# Tuning a nanobody against a YdhG-like protein

The target was a YdhG-like domain-containing protein from Bacteroidota. The site spanned two helical stretches and their adjoining loops, with hydrophobic side chains set among polar and acidic ones.

Target sequence: MITKLESYYLSKPEPYQSCLLALRDIILQANAEIYHERKFQIPFFAYRGKKLGYLWLNGKKLMLGFCLDKSLQEVIPGFKLKDKYESMQIDPNADIPIEVILLKLNYYLSLIDRALPD

Starting nanobody (VHH, 116 residues): EVQLVESGGGLVQAGGSLRLFCAASGFAVSSTIIAWLRQAPGKRREWVALIATSGRIYYADSVKDRFTISRDNAKNTVSLQMNSLKPEDTAIYFCARIGKKYPMLWGQGTQVTVSS

The two are predicted to dock like this:
Amino acid sequence: MITKLESYYLSKPEPYQSCLLALRDIILQANAEIYHERKFQIPFFAYRGKKLGYLWLNGKKLMLGFCLDKSLQEVIPGFKLKDKYESMQIDPNADIPIEVILLKLNYYLSLIDRALPD
Amino acid sequence: EVQLVESGGGLVQAGGSLRLFCAASGFAVSSTIIAWLRQAPGKRREWVALIATSGRIYYADSVKDRFTISRDNAKNTVSLQMNSLKPEDTAIYFCARIGKKYPMLWGQGTQVTVSS
């Protein structure tokens, strides 16, 4: 049984397919409350009901993006509009910069946590 | 020839400590990212800690300040010191080498069980 989300990954040519699957696993394994869905025809990640990020293959550019809900900017003291969006290009033929990815993930997860009580 | 072997798992009481070891053969632990992950029954495998070639360290928030990862280049090992253990830490712990293709290499895992 193949979901629409799984079919997205399986439809991509190598070396992008393997890299996208690795990135998916890296992100999902970073926090048990991250969940995964296909949105706007691409893989999206959410945390505690808020947007977190996405994976996108644009031609031969593989992008990992972080995108928070605009409303979080208004409730987080000192948070600037420029900190709301971030993306990085991933080279599918190089070592995955997993430590950078995990550190960035933790930063954005902490922003969501600061904005939500409980 | 290229292997990772975990050891040091066992049964421990809540509040106790345990030290896990990941021994590498066929490559140097200093030349690659080495990570600890864990998986409890019915749960998703999750990152616990990693140490990059630069020496930069990552910890999952759930273990931060309780667990310490370290690398011993002379013994070609990476260790995970686990303090203040909780029943929620019960899992099979794996060490992994991270590279161009993920996952690159996994050990067989070592069981950690935290009681009461």

At the start, the binder's framework Trp47 lay against target Ile26, Gln29, Ala30, Ile98 and Leu102, while framework Arg44 hydrogen-bonded to the target backbone. The CDR loops added contacts alongside them. Numbering runs sequentially along each chain and follows no antibody scheme.

All structures and binding effects here were computational judgments from a model of the interface, not measurements. Each design was built on and compared with the best so far, called the reference.

## 1. Leu50→Gln, Tyr58→Leu, Tyr102→Ala

Predicted affinity fell sharply. In the reference, CDR2 Leu50 rested on target Ile98, CDR2 Tyr58 on target Leu102 and Asn106, and CDR3 Tyr102 on target Ala22. The variant could not be placed reliably. Removing two rings and making a hydrophobic position polar plausibly cost too much packing.

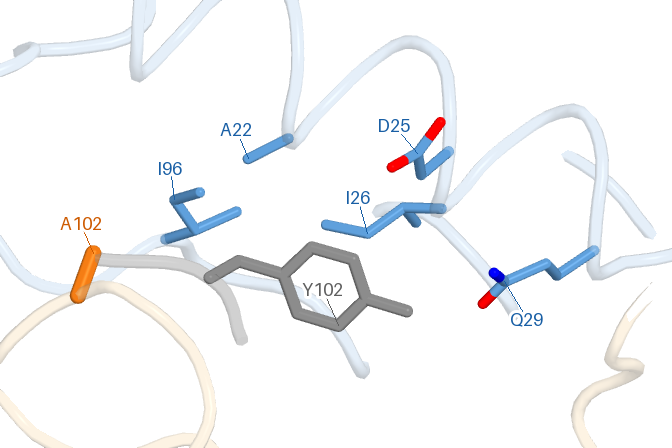
Tyr102→Ala overlaid on the reference pose, with the old side chain gray, the new one orange, and target residues including Ala22, Asp25 and Ile26 blue. In every panel, a dashed line is a polar contact in that particular model; some don't hold up in repeat predictions, and the text doesn't count them.

## 2. Ala52→Ser, Tyr58→Lys, Tyr59→Asn

This CDR2 design was predicted to bind far worse, and no dependable pose emerged. Binder Ala52 and Tyr59 had only grazed target Glu99 and Asn106, respectively. The likelier loss was the Tyr58 ring, since a flexible, charged lysine would cover target Leu102 poorly.

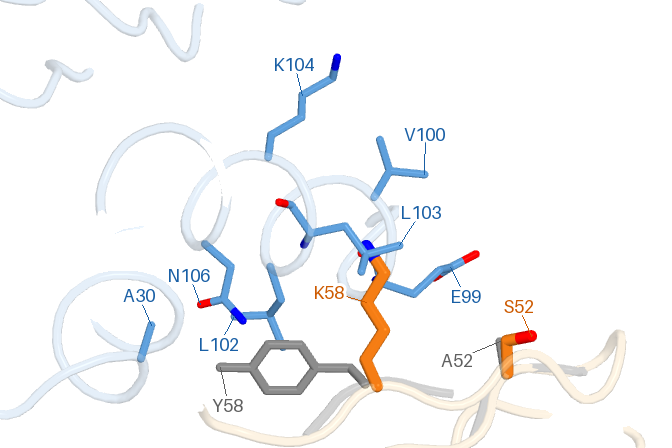
Tyr58→Lys and Ala52→Ser overlaid on the reference pose near target Glu99, Leu102 and Asn106.

## 3. Tyr58→Trp, Lys101→Arg

Predicted affinity rose, and this design became the reference. Binder Trp58 kept the contacts with target Leu102 and Asn106 and also reached Leu103, as suits a broader ring. Neither residue at CDR3 position 101 touched the target consistently. That pointed to the tryptophan, although neither replacement was tested alone.

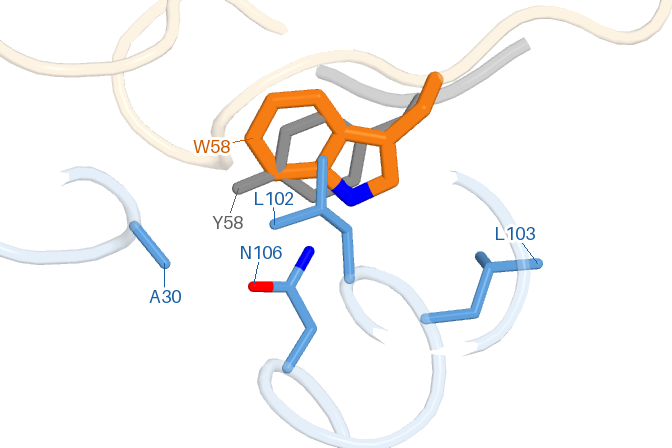
Tyr58→Trp beside target Ala30, Leu102, Leu103 and Asn106.

## 4. Arg56→Lys, Arg101→Ile, Tyr102→Gly

The predicted effect was strongly negative. CDR2 Arg56 had leaned on target Glu99, and binder Tyr102 on target Ser18, Leu21 and Ala22, while Arg101 had no stable partner. Glycine offers no side chain to cover that helix and may have loosened CDR3, but there was no trustworthy pose to check.

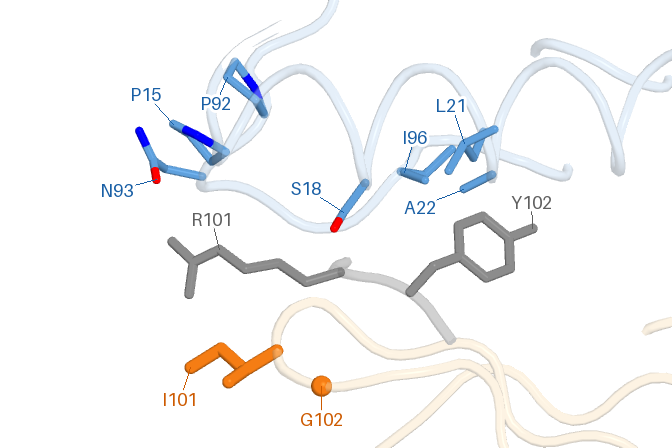
Tyr102→Gly and Arg101→Ile overlaid on the reference pose near target Ser18, Leu21, Ala22 and Asn93.

## 5. Lys100→Phe, Arg101→Leu, Tyr102→Lys

This CDR3 design ranked worse. Binder Lys100 had touched target Asn93 and Ala94 and hydrogen-bonded to the Asn93 backbone. Phenylalanine, whose side chain cannot donate that bond, merely brushed target Asp95. Binder Lys102 lost the tyrosine's helix contacts, and position 101 stayed unengaged. Either loss could have mattered.

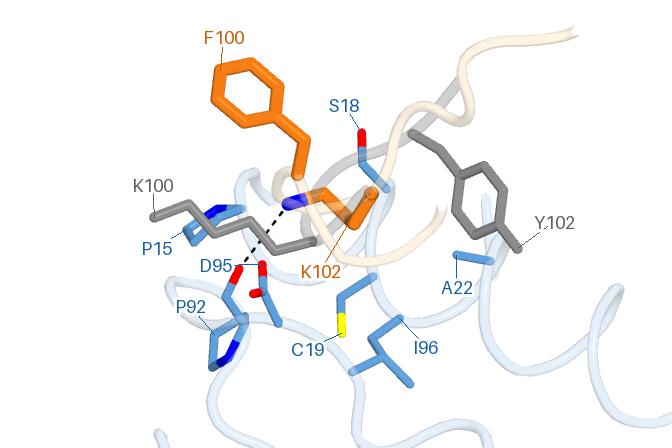
Tyr102→Lys and Lys100→Phe near target Ser18, Ala22 and Asp95.

## 6. Trp58→Leu, Ile98→Trp, Tyr102→Met

These replacements were predicted to be severely damaging, and the binder's placement became uncertain. Aromatic contacts with both target helices were given up. The binder's CDR3 Ile98 had also sat against the target's own Ile98, where a bulky tryptophan may not have fitted.

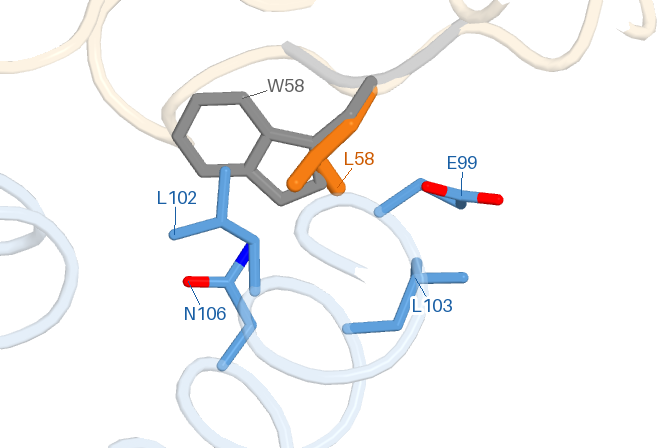
Trp58→Leu overlaid on the reference pose near target Leu102, Leu103 and Asn106.

## 7. Tyr59→Phe

The replacement was predicted to be tolerated, ranking about the same, so the reference stayed. Either residue made only glancing contact with target Asn106, suggesting that the tyrosine hydroxyl contributed little.

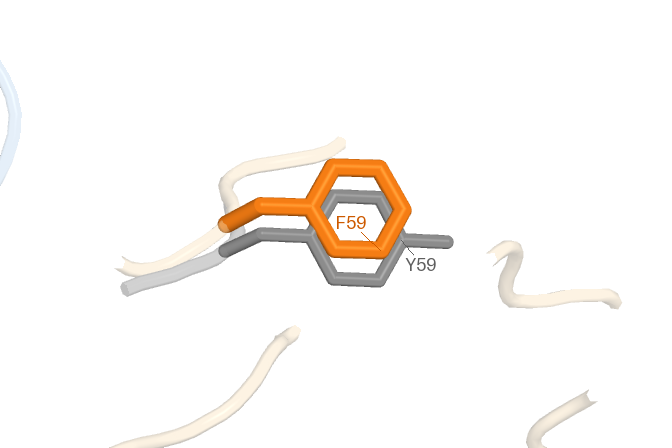
Tyr59→Phe, with no target residue near enough to be drawn.

## 8. Arg56→Thr

This design was predicted to bind better and became the reference. Binder Thr56 lay against target Glu99, as arginine had. Elsewhere, hydrogen bonds appeared from binder Arg44 to the target Ala32 backbone, from Trp58 to the target Leu102 backbone, and from the Tyr59 backbone to target Asn106. Binder Ile33, Lys100 and Tyr102 each lost some packing.

Arginine might seem the natural partner for glutamate, but it had formed no salt bridge. The shorter threonine may have let the interface settle differently.

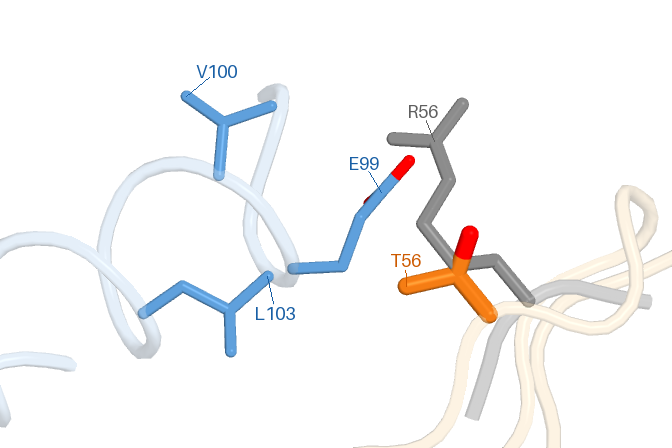
Arg56→Thr beside target Glu99, Val100 and Leu103.

## 9. Thr53→Arg, Lys100→Arg, Pro103→Arg

The predicted effect was positive, and all three replacements were carried forward. In CDR2, Arg53 formed a salt bridge with target Asp95, where threonine had made no lasting contact. In CDR3, position 100 still only skimmed that aspartate, and position 103 remained unengaged. The new charge pair was the most visible explanation, though it was not isolated.

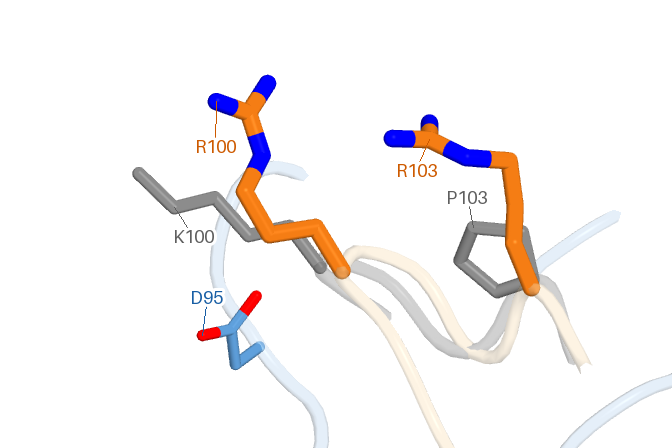
Lys100→Arg and Pro103→Arg with target Asp95.

## 10. Thr56→Gln, Trp58→Val, Arg101→His

The design ranked far worse. Binder Trp58 had covered target Ala30, Leu102, Leu103 and Asn106, hydrogen-bonding to Asn106 and the Leu102 backbone. Valine touched target Glu99 and both leucines but made no such bonds. Binder Gln56 met target Glu99 more loosely than threonine had, and position 101 stayed marginal. The predicted loss probably came from this weakened CDR2 patch.

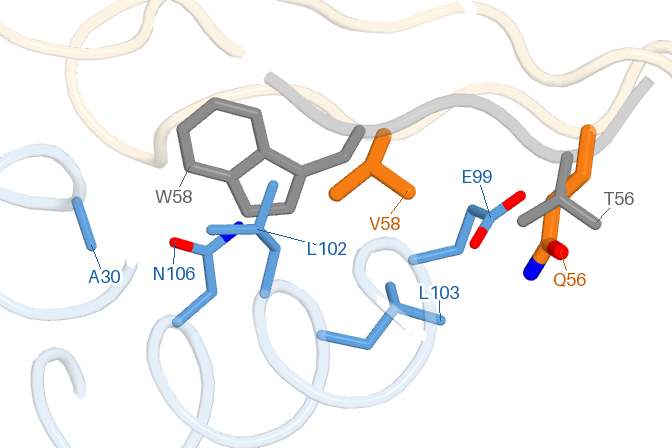
Trp58→Val and Thr56→Gln near target Glu99, Leu102, Leu103 and Asn106.

## 11. Leu50→Tyr, Arg101→Lys, Tyr102→Lys

Predicted affinity fell steeply, with no convincing pose. Binder Tyr102 had by now nestled against target Ala22, Asp25, Ile26 and Ile98, a largely nonpolar patch ill suited to lysine. Tyrosine at binder position 50 may also have crowded target Glu99, which leucine had touched. Binder Arg101 had been peripheral.

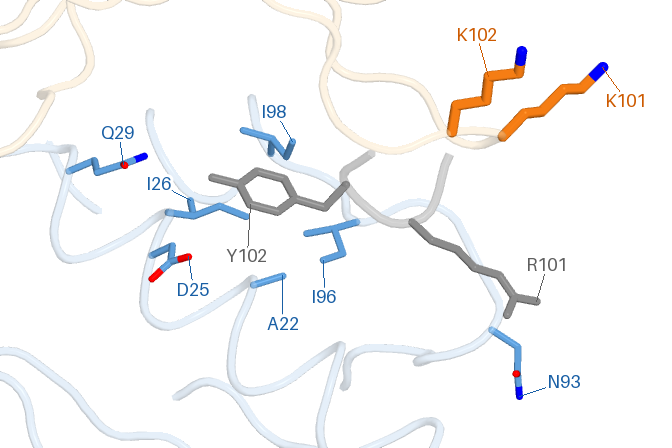
Tyr102→Lys and Arg101→Lys overlaid on the reference pose near target Ala22, Asp25, Ile26 and Ile98.

## 12. Thr56→Tyr, Arg100→Ile, Arg101→Ser

This combination was predicted to be highly damaging. The local contacts did not explain it well: binder Tyr56 still met target Glu99, and positions 100 and 101 still brushed the loop around target Asp95. Binder Trp58 did lose contact with target Ala30 and Leu103, and removing positive charge near an acidic surface may have contributed.

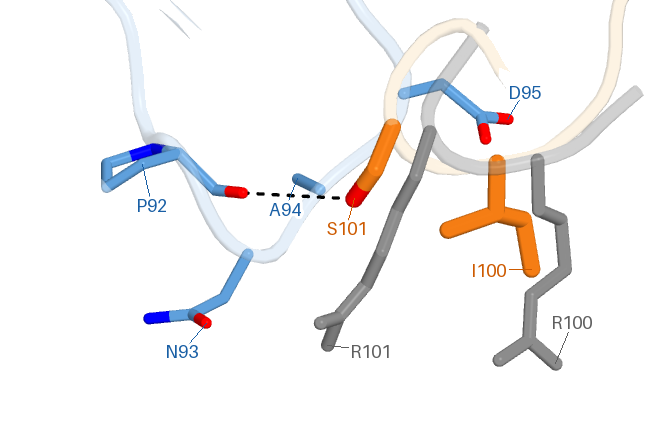
Arg101→Ser and Arg100→Ile beside target Pro92, Asn93, Ala94 and Asp95.

## 13. Ile33→Leu, Tyr59→Arg, Tyr102→Arg

The variant was predicted to bind much worse. CDR1 position 33 remained marginal, and binder Arg59 preserved the main-chain hydrogen bond to target Asn106. Binder Arg102 kept target Ala22 but left Asp25, Ile26 and Ile98 for Ser18, Cys19, Ile96 and a hydrogen bond to the Pro92 backbone. Those contacts apparently did not replace the aromatic packing.

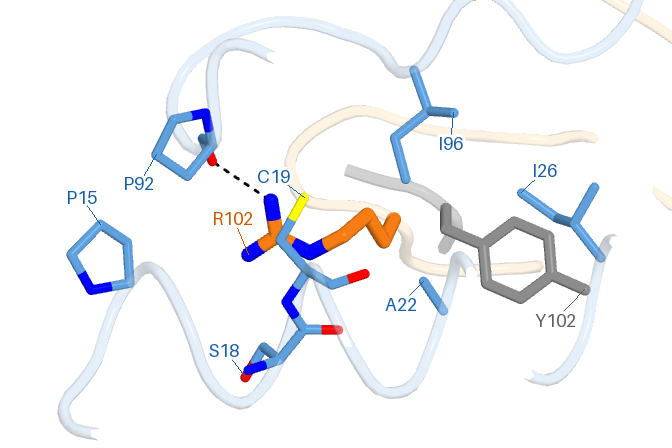
Tyr102→Arg among target Ser18, Cys19, Ala22, Pro92 and Ile96.

## 14. Leu50→Thr, Tyr59→Phe, Arg100→Thr

A large negative effect was predicted, and the complex could not be modelled with confidence. Binder Phe59 had been tolerated earlier, and Arg100 hardly reached target Asp95. Suspicion therefore fell on shortening binder Leu50 beside target Glu99, although the lost charge could also have mattered.

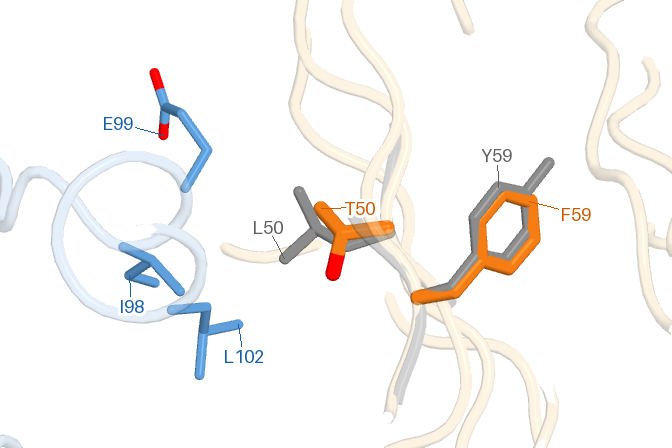
Leu50→Thr and Tyr59→Phe overlaid on the reference pose near target Ile98, Glu99 and Leu102.

## 15. Ala52→Glu, Arg100→Ser

This pair ranked far worse. Binder Ala52 had fitted against target Glu99. Glutamate hydrogen-bonded to that residue's backbone but brought like charges together. The pose shifted, and binder Ser100 gained bonds to the backbone of target Cys19, Pro92 and Ala94. Meanwhile, framework Arg44 lost its bonds to target Asn31 and Ala32, and Arg45 its bond to target Gln29. Repulsion plausibly drove this trade.

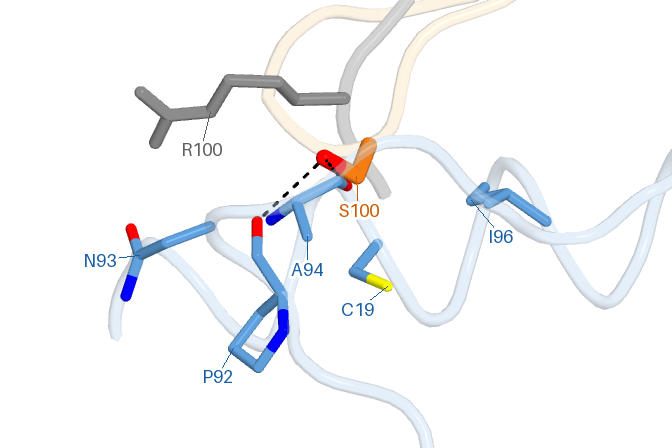
Arg100→Ser, with the old binder overlaid on the new pose, near target Cys19, Pro92 and Ala94.

## 16. Trp58→Tyr, Arg100→Lys

Predicted affinity was essentially unchanged, and the reference was kept. Binder Tyr58 covered target Leu102, Leu103 and Asn106 without tryptophan's hydrogen bonds, and Lys100 grazed target Asp95 as arginine had. The ring at position 58 thus seemed more important than its hydrogen bonds.

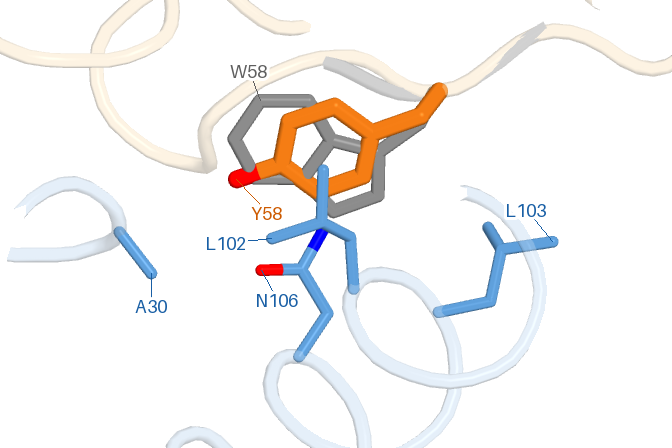
Trp58→Tyr beside target Ala30, Leu102, Leu103 and Asn106.

## The final design and what the target wants

Design 9 was the overall best, carrying Thr53→Arg, Arg56→Thr, Tyr58→Trp, Lys100→Arg, Lys101→Arg and Pro103→Arg. It ranked far better than the start, with moderate confidence in its predicted interface.

Final sequence: EVQLVESGGGLVQAGGSLRLFCAASGFAVSSTIIAWLRQAPGKRREWVALIARSGTIWYADSVKDRFTISRDNAKNTVSLQMNSLKPEDTAIYFCARIGRRYRMLWGQGTQVTVSS

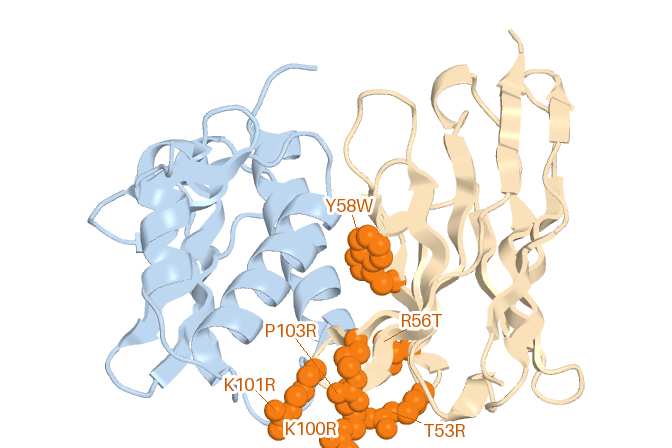
The final complex, with the target pale blue, the binder pale orange and side chains that differ from the start as orange spheres.

The predictions favored aromatic cover on both target helices: Trp or Tyr at binder position 58 over target Leu102, Leu103 and Asn106, and binder Tyr102 against target Ala22, Ile26 and Ile98. Framework Arg44, Arg45 and Trp47 supplied hydrogen bonds and further packing, though they were never varied.

Around target Glu99, the favored binder residues were uncharged and modest in size: Leu50, Ala52 and Thr56, the last being the only gain traced to a single replacement. Binder Arg53 complemented target Asp95, and binder Ile98 provided a hydrophobic contact.

The predictions disfavored designs with a nonaromatic residue at binder position 58 or 102, a replacement for Leu50, or an acid at position 52. Each of these came with other replacements, so they are patterns rather than isolated causes.